User: A loop proline, lying between two aspartates, marks the site on my target, a Gfo/Idh/MocA family protein from Alphaproteobacteria.

Target: MTTWGLIGASTIAAEHMIGAFRSNGGQITSVLSADAERAERYAEAHGITRGMTSLEEMLADPGLDAVYISTTNEKHFAQAMAAIAAGKHVLCEKPLATTIGDA

Starting nanobody: EVQLVESGGGLVQAGGSLRLSCAASGSIFSISTVGWYRQAPGKQRVVVASISPVGYRAYSNSVKGRFTISRDNAKNTVYLQMNSLKPEDTAVYYCWLKRFDGPPYWGQGTQVTVSS

How do they meet?

Reply: Every structure and binding effect here is computed rather than measured. Numbering runs sequentially along each chain, not by an antibody scheme. The binder's Tyr37 and Trp96 rest against that proline, target Pro62. CDR2 covers helical target residues including Ala60, Ala85 and Ala86, while CDR3 reaches target Asp65 and His89.

User: Tell me whether mutating the binder's serine 50 to arginine and serine 52 to aspartate affects binding.

Reply: It seems to: predicted binding weakens sharply. In the parent sequence, these CDR2 serines touch target Ala60 and hydrogen-bond to target Ala85's backbone, respectively. The candidate has no reliable pose; charges may suit those alanines poorly.

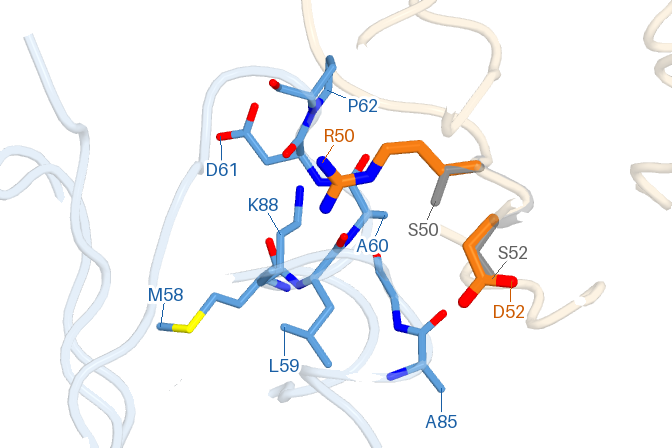
Serine 50 to arginine and serine 52 to aspartate, overlaid on the parent pose near target Ala60 and Ala85 (old side chains gray, new orange, target blue). Each close-up shows one of several predicted models, with close polar atoms joined by dashes; the text goes by what most predictions agree on, which may be fewer bonds.

User: Do valine 54 to serine and phenylalanine 100 to threonine undermine the parent sequence?

Reply: No, predicted binding keeps pace. Packing against target Ala85 and Gly87 gives way to hydrogen bonds with their backbones, perhaps an even trade. The parent sequence stays.

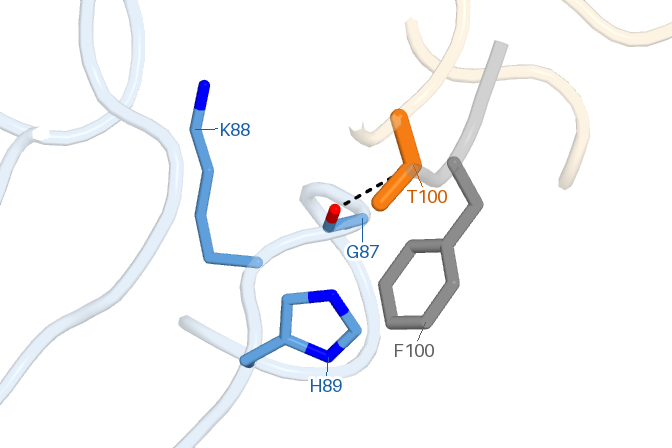
Phenylalanine 100 to threonine, beside target Gly87 and His89.

User: Would serine 50 to phenylalanine, tyrosine 59 to lysine, tryptophan 96 to phenylalanine and aspartate 101 to leucine cost grip?

Reply: Yes, the modelled grip loosens greatly. Residues contacting target Ala60, Glu56 and Pro62 change together, and without a dependable pose no culprit stands out.

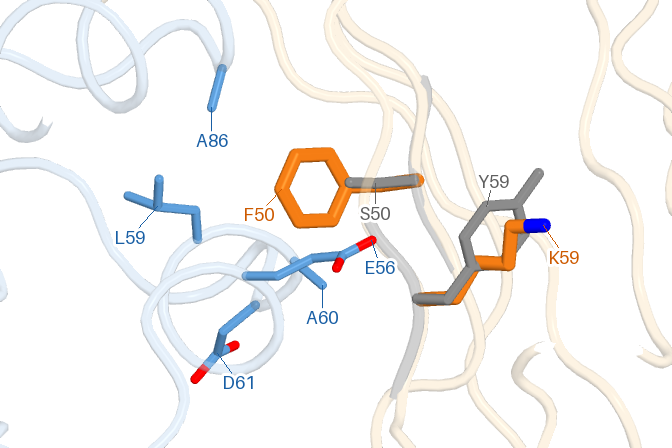
Serine 50 to phenylalanine and tyrosine 59 to lysine, overlaid on the parent pose near target Ala60 and Glu56.

User: I'm considering serine 52 to methionine, valine 54 to isoleucine, alanine 58 to proline and tyrosine 59 to tryptophan. Worth it?

Reply: Probably not; binding is predicted to fall steeply. Placement becomes uncertain. Methionine lacks serine's hydroxyl, and proline might distort the neighboring backbone that bonds to target Glu56.

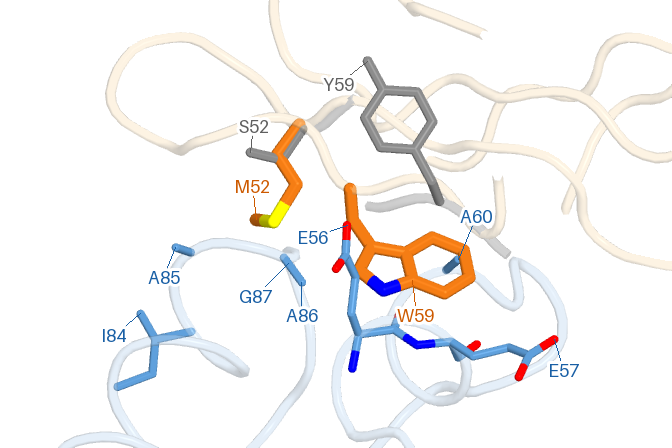
Tyrosine 59 to tryptophan and serine 52 to methionine, overlaid on the parent pose near target Glu56 and Ala85.

User: Is the candidate with phenylalanine 100 to methionine and aspartate 101 to glutamine stronger or weaker?

Reply: Stronger, by prediction, so both CDR3 mutations carry forward. Methionine still lies against target Gly87 and His89, and glutamine only grazes that histidine, as aspartate does. The contacts don't explain the gain.

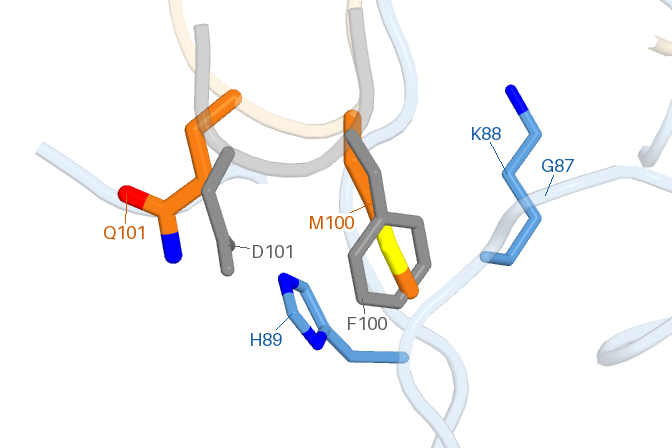
Phenylalanine 100 to methionine and aspartate 101 to glutamine, beside target Gly87 and His89.

User: Do alanine 58 to lysine and lysine 98 to phenylalanine affect binding?

Reply: Apparently: predicted binding drops sharply, with no trustworthy pose. Phenylalanine cannot keep the salt bridge to target Asp65, and the new lysine may crowd target Ala60.

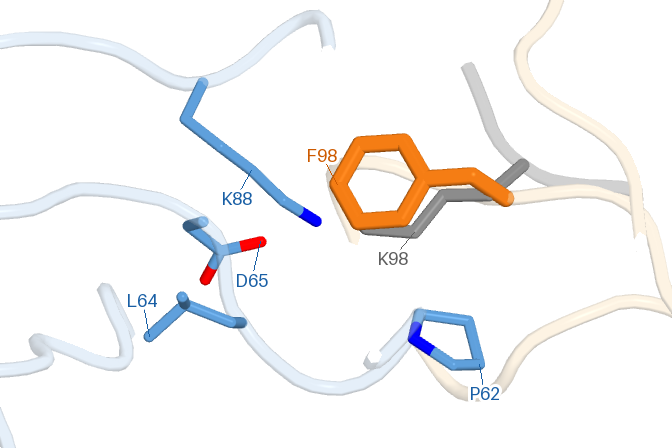
Lysine 98 to phenylalanine, overlaid on the parent pose near target Pro62 and Asp65.

User: Do serine 50 to lysine, arginine 57 to asparagine, tyrosine 59 to arginine and glycine 102 to lysine undermine the interface?

Reply: Yes, severely, in the prediction. No convincing pose emerges, despite added positive charge near target Glu56 and Asp65. Lysine may be too long for serine's place against target Ala60.

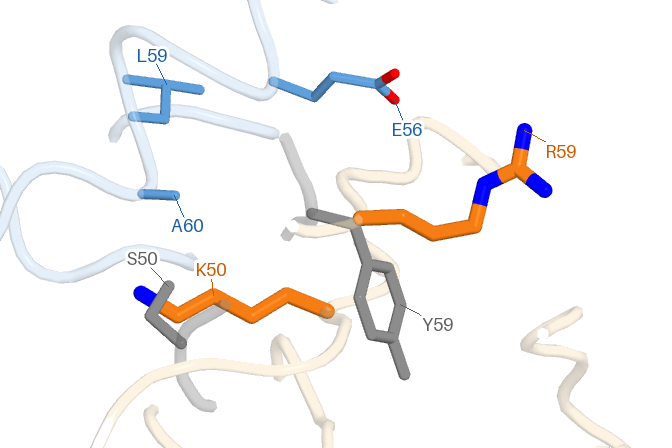
Tyrosine 59 to arginine and serine 50 to lysine, with target Glu56 and Ala60.

User: With serine 52 to alanine and tyrosine 56 to leucine, would the binder lose grip?

Reply: Yes, much of its predicted grip. The pose is unresolved, but the mutations remove the hydroxyl bonding to target Ala85 and the ring covering target Ala82, Ala85 and Ala86.

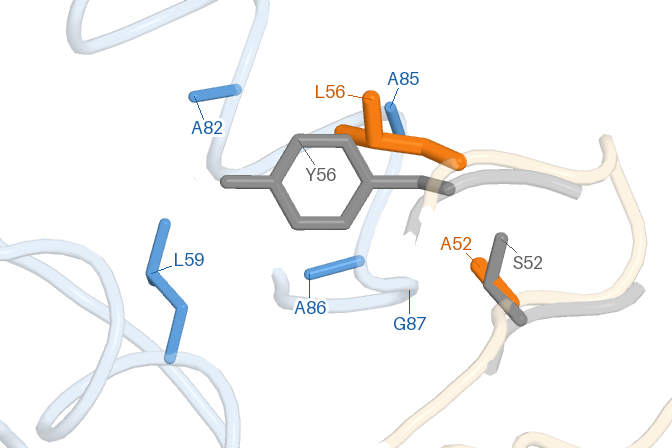
Tyrosine 56 to leucine and serine 52 to alanine, with target Ala82, Ala85 and Ala86.

User: Are tyrosine 59 to histidine and tryptophan 96 to glutamate worthwhile?

Reply: Probably not; a large binding loss is expected, with no settled pose. Binder Tyr59 bonds to target Glu56 through its backbone, which histidine could preserve, so charged glutamate facing nonpolar target Pro62 seems the likelier problem.

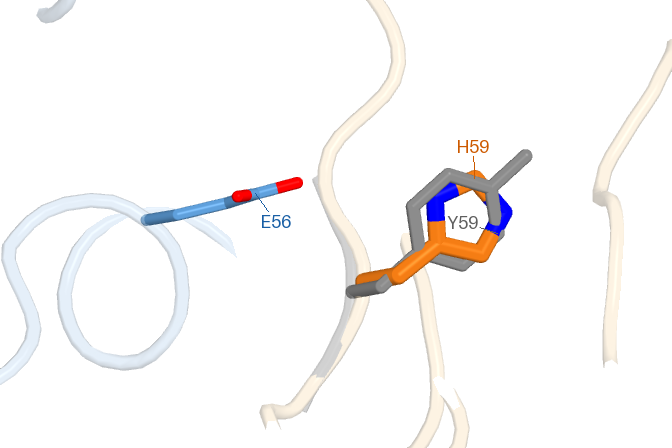
Tyrosine 59 to histidine, overlaid on the parent pose near target Glu56.

User: Stronger or weaker with serine 50 to proline and tyrosine 56 to serine?

Reply: Far weaker, as computed, and not reliably placed. Proline may disturb the strand facing target Ala60, while serine offers little of tyrosine's cover over the target's alanines.

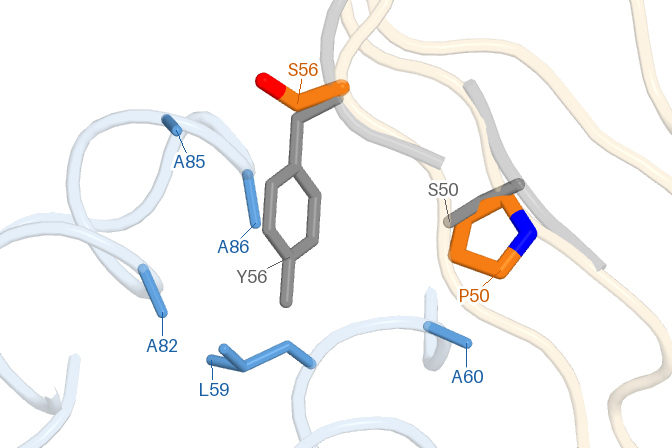
Tyrosine 56 to serine and serine 50 to proline, overlaid on the parent pose near target Ala60 and Ala85.

User: Tell me whether threonine 33 to tryptophan, serine 52 to isoleucine, tryptophan 96 to leucine and methionine 100 to aspartate matter.

Reply: They seem to: modelled binding weakens greatly. The partners of target Ala85, Pro62 and His89 all change, and CDR1 gains bulk near target Ala86. The uncertain pose cannot separate these effects.

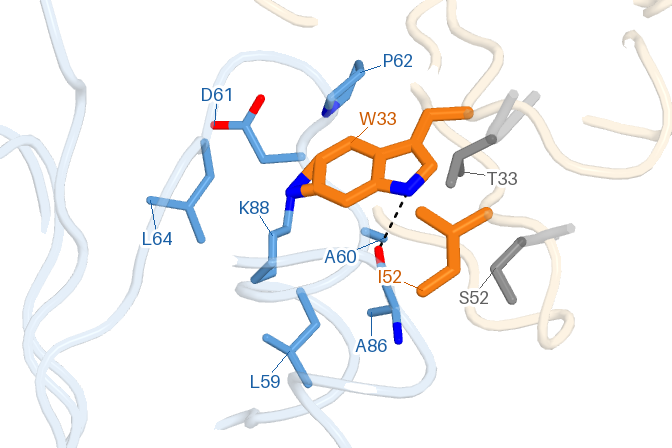
Threonine 33 to tryptophan and serine 52 to isoleucine, with target Pro62 and Ala86.

User: Do valine 54 to isoleucine and proline 104 to leucine undermine what the parent sequence does well?

Reply: No, they are predicted to build on it, and both are kept. They still meet target Ala85 and Pro62, respectively, perhaps filling space better. Binder Asn61 gains a hydrogen bond to target Ser54, and binder Met100 reaches target Lys88, although the hydrogen bond to target Asp61 and salt bridge to target Asp65 disappear.

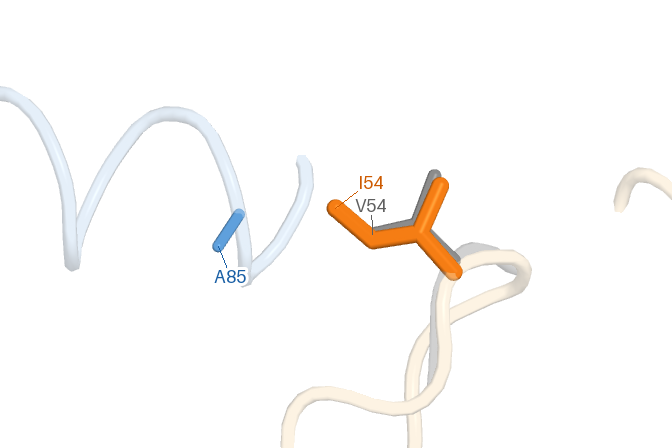
Valine 54 to isoleucine, beside target Ala85.

User: Would reverting isoleucine 54 to valine, with glutamine 101 to glycine, loosen the grip?

Reply: No, the predicted grip stays about the same. Valine still touches target Ala85. Glycine loses the hydrogen bond glutamine now makes to target His89, and binder Asn61 switches from target Ser54 to target Glu57. Neither mutation is kept.

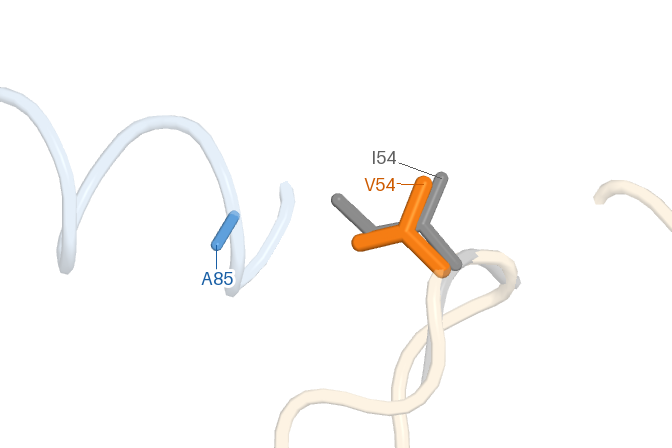
Isoleucine 54 to valine, beside target Ala85.

User: How about serine 52 to leucine, isoleucine 54 to arginine, tyrosine 56 to glutamate and glutamine 101 to tyrosine? Worth it?

Reply: Probably not; predicted binding falls heavily. The new tyrosine meets target His89, but CDR2 largely lets go: leucine only brushes target Ala85, arginine and glutamate find no steady partners, and its packing against target Ala60 is lost. This nonpolar patch plausibly disfavors charge.

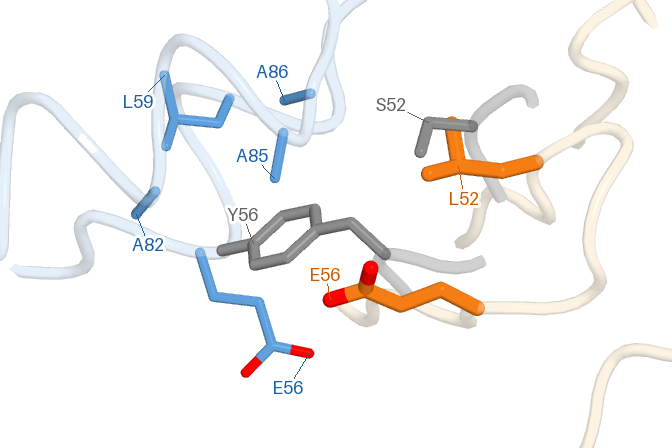
Tyrosine 56 to glutamate and serine 52 to leucine, with target Leu59, Ala82 and Ala85.

User: Is binding stronger or weaker with alanine 58 to asparagine and leucine 104 to asparagine?

Reply: Much weaker, by prediction, with no credible pose. Polar amides may be poor replacements for the hydrocarbon against target Ala60 and Pro62.

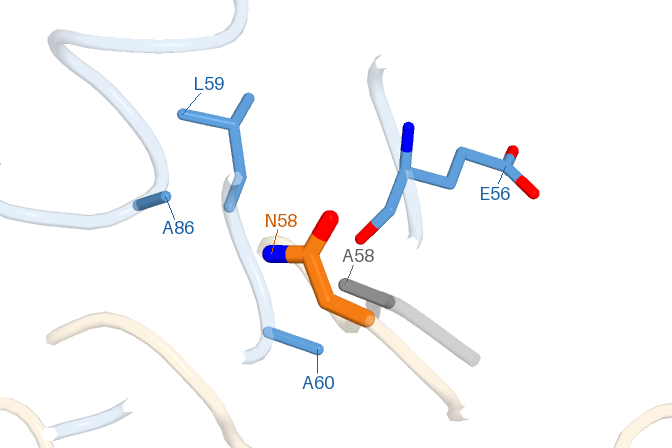
Alanine 58 to asparagine, with target Glu56 and Ala60.

User: Do isoleucine 54 to alanine, tyrosine 56 to leucine, alanine 58 to leucine and methionine 100 to threonine affect binding?

Reply: They don't appear to in the prediction, so the parent sequence stays. Contact thins around target Ala85, Ala86 and His89, and binder Ser52 loses its hydrogen bond. Binder Leu58 reaches target Leu59, which might compensate.

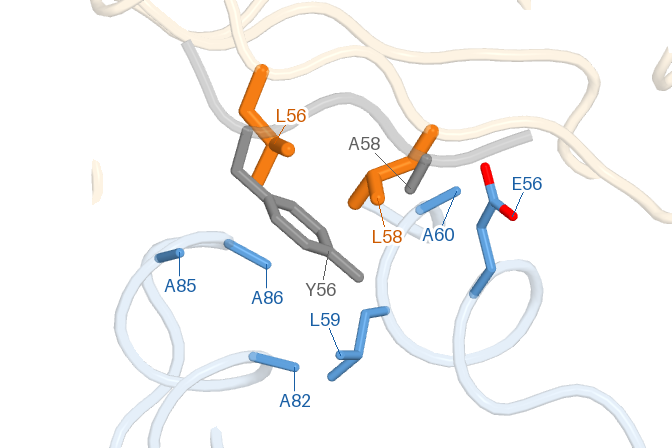
Tyrosine 56 to leucine and alanine 58 to leucine, near target Leu59 and Ala85.

User: Does alanine 58 to leucine with glutamine 101 to glycine undermine the parent sequence?

Reply: Yes, computed binding declines. Leucine again reaches target Leu59, but the hydrogen bond to target His89 goes, and binder Ser50 and Ser52 lose their packing. Each mutation also appears in a candidate that holds level, so context seems to matter.

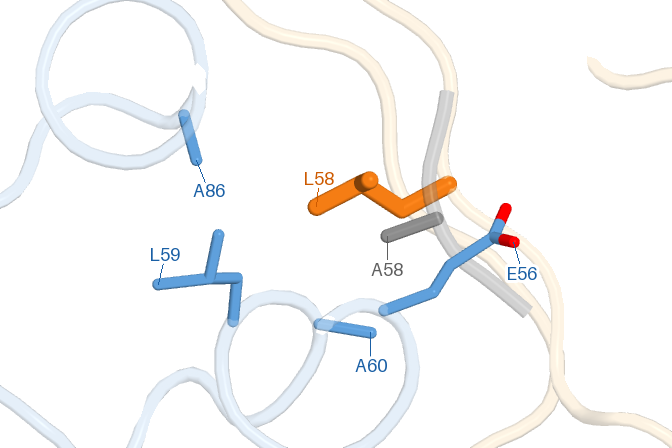
Alanine 58 to leucine, beside target Glu56, Leu59 and Ala60.

User: Would a candidate with serine 52 to glycine and alanine 58 to threonine lose grip?

Reply: Yes, its expected grip loosens drastically, leaving the pose unclear. Glycine has no hydroxyl for target Ala85, and branched threonine may fit awkwardly against target Ala60.

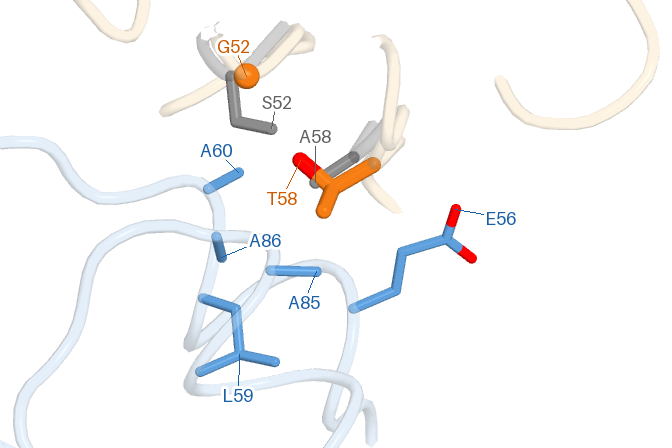
Alanine 58 to threonine and serine 52 to glycine, with target Ala60 and Ala85.

User: Are glycine 55 to leucine, lysine 98 to arginine, glutamine 101 to aspartate and leucine 104 to isoleucine worth making?

Reply: Probably, yes. A binding gain is predicted, and all are kept. Where lysine only rests against target Pro62, arginine hydrogen-bonds to its backbone and restores the salt bridge to target Asp65. Aspartate keeps the bond to target His89 and adds packing, isoleucine stays on target Pro62, and binder Tyr37 regains target Asp61. Binder Leu55 makes no steady contact. Arginine plausibly contributes, but no candidate isolates it.

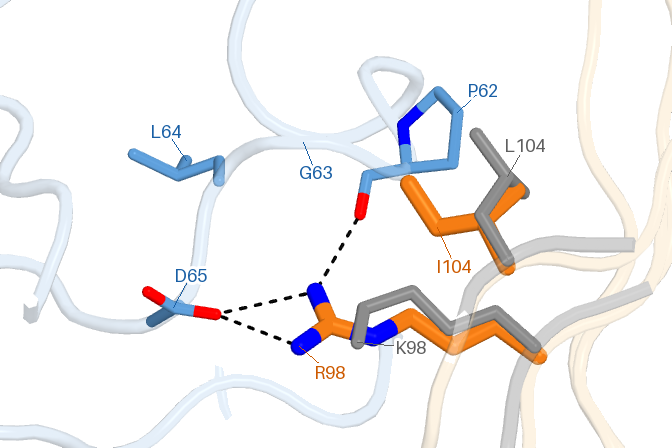
Lysine 98 to arginine and leucine 104 to isoleucine, beside target Pro62 and Asp65.

User: Which design is best overall?

Reply: That candidate, predicted to bind far better than the start. Its net mutations are valine 54 to isoleucine, glycine 55 to leucine, lysine 98 to arginine, phenylalanine 100 to methionine and proline 104 to isoleucine.

Final sequence: EVQLVESGGGLVQAGGSLRLSCAASGSIFSISTVGWYRQAPGKQRVVVASISPILYRAYSNSVKGRFTISRDNAKNTVYLQMNSLKPEDTAVYYCWLRRMDGPIYWGQGTQVTVSS

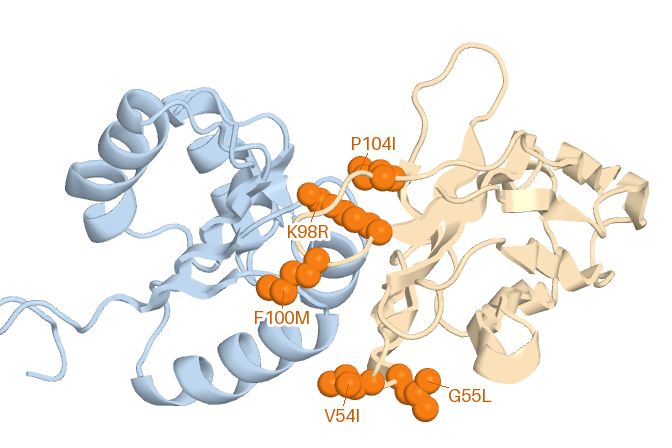
The final complex, with target pale blue, binder pale orange and side chains differing from the start as orange spheres.

User: What does this target want from a binder?

Reply: The predictions favor surrounding target Pro62 with aromatic and aliphatic side chains, here binder Tyr37, Trp96 and Ile104. Against the target's helical alanines, they favor the binder's small Ser50, Ser52 and Ala58, alongside its bulkier Ile54 and Tyr56. Polar pairs complete the interface: binder Arg98 with target Asp65, binder Lys64 with target Glu56, and binder Asp101 with target His89.

Binder positions 54, 100 and 101 tolerate some variety. The predictions argue against charges facing the alanine patch, and against replacing binder Ser50, Ser52, Tyr59 or Trp96: every candidate doing so is computed to bind far worse, though always with other mutations present.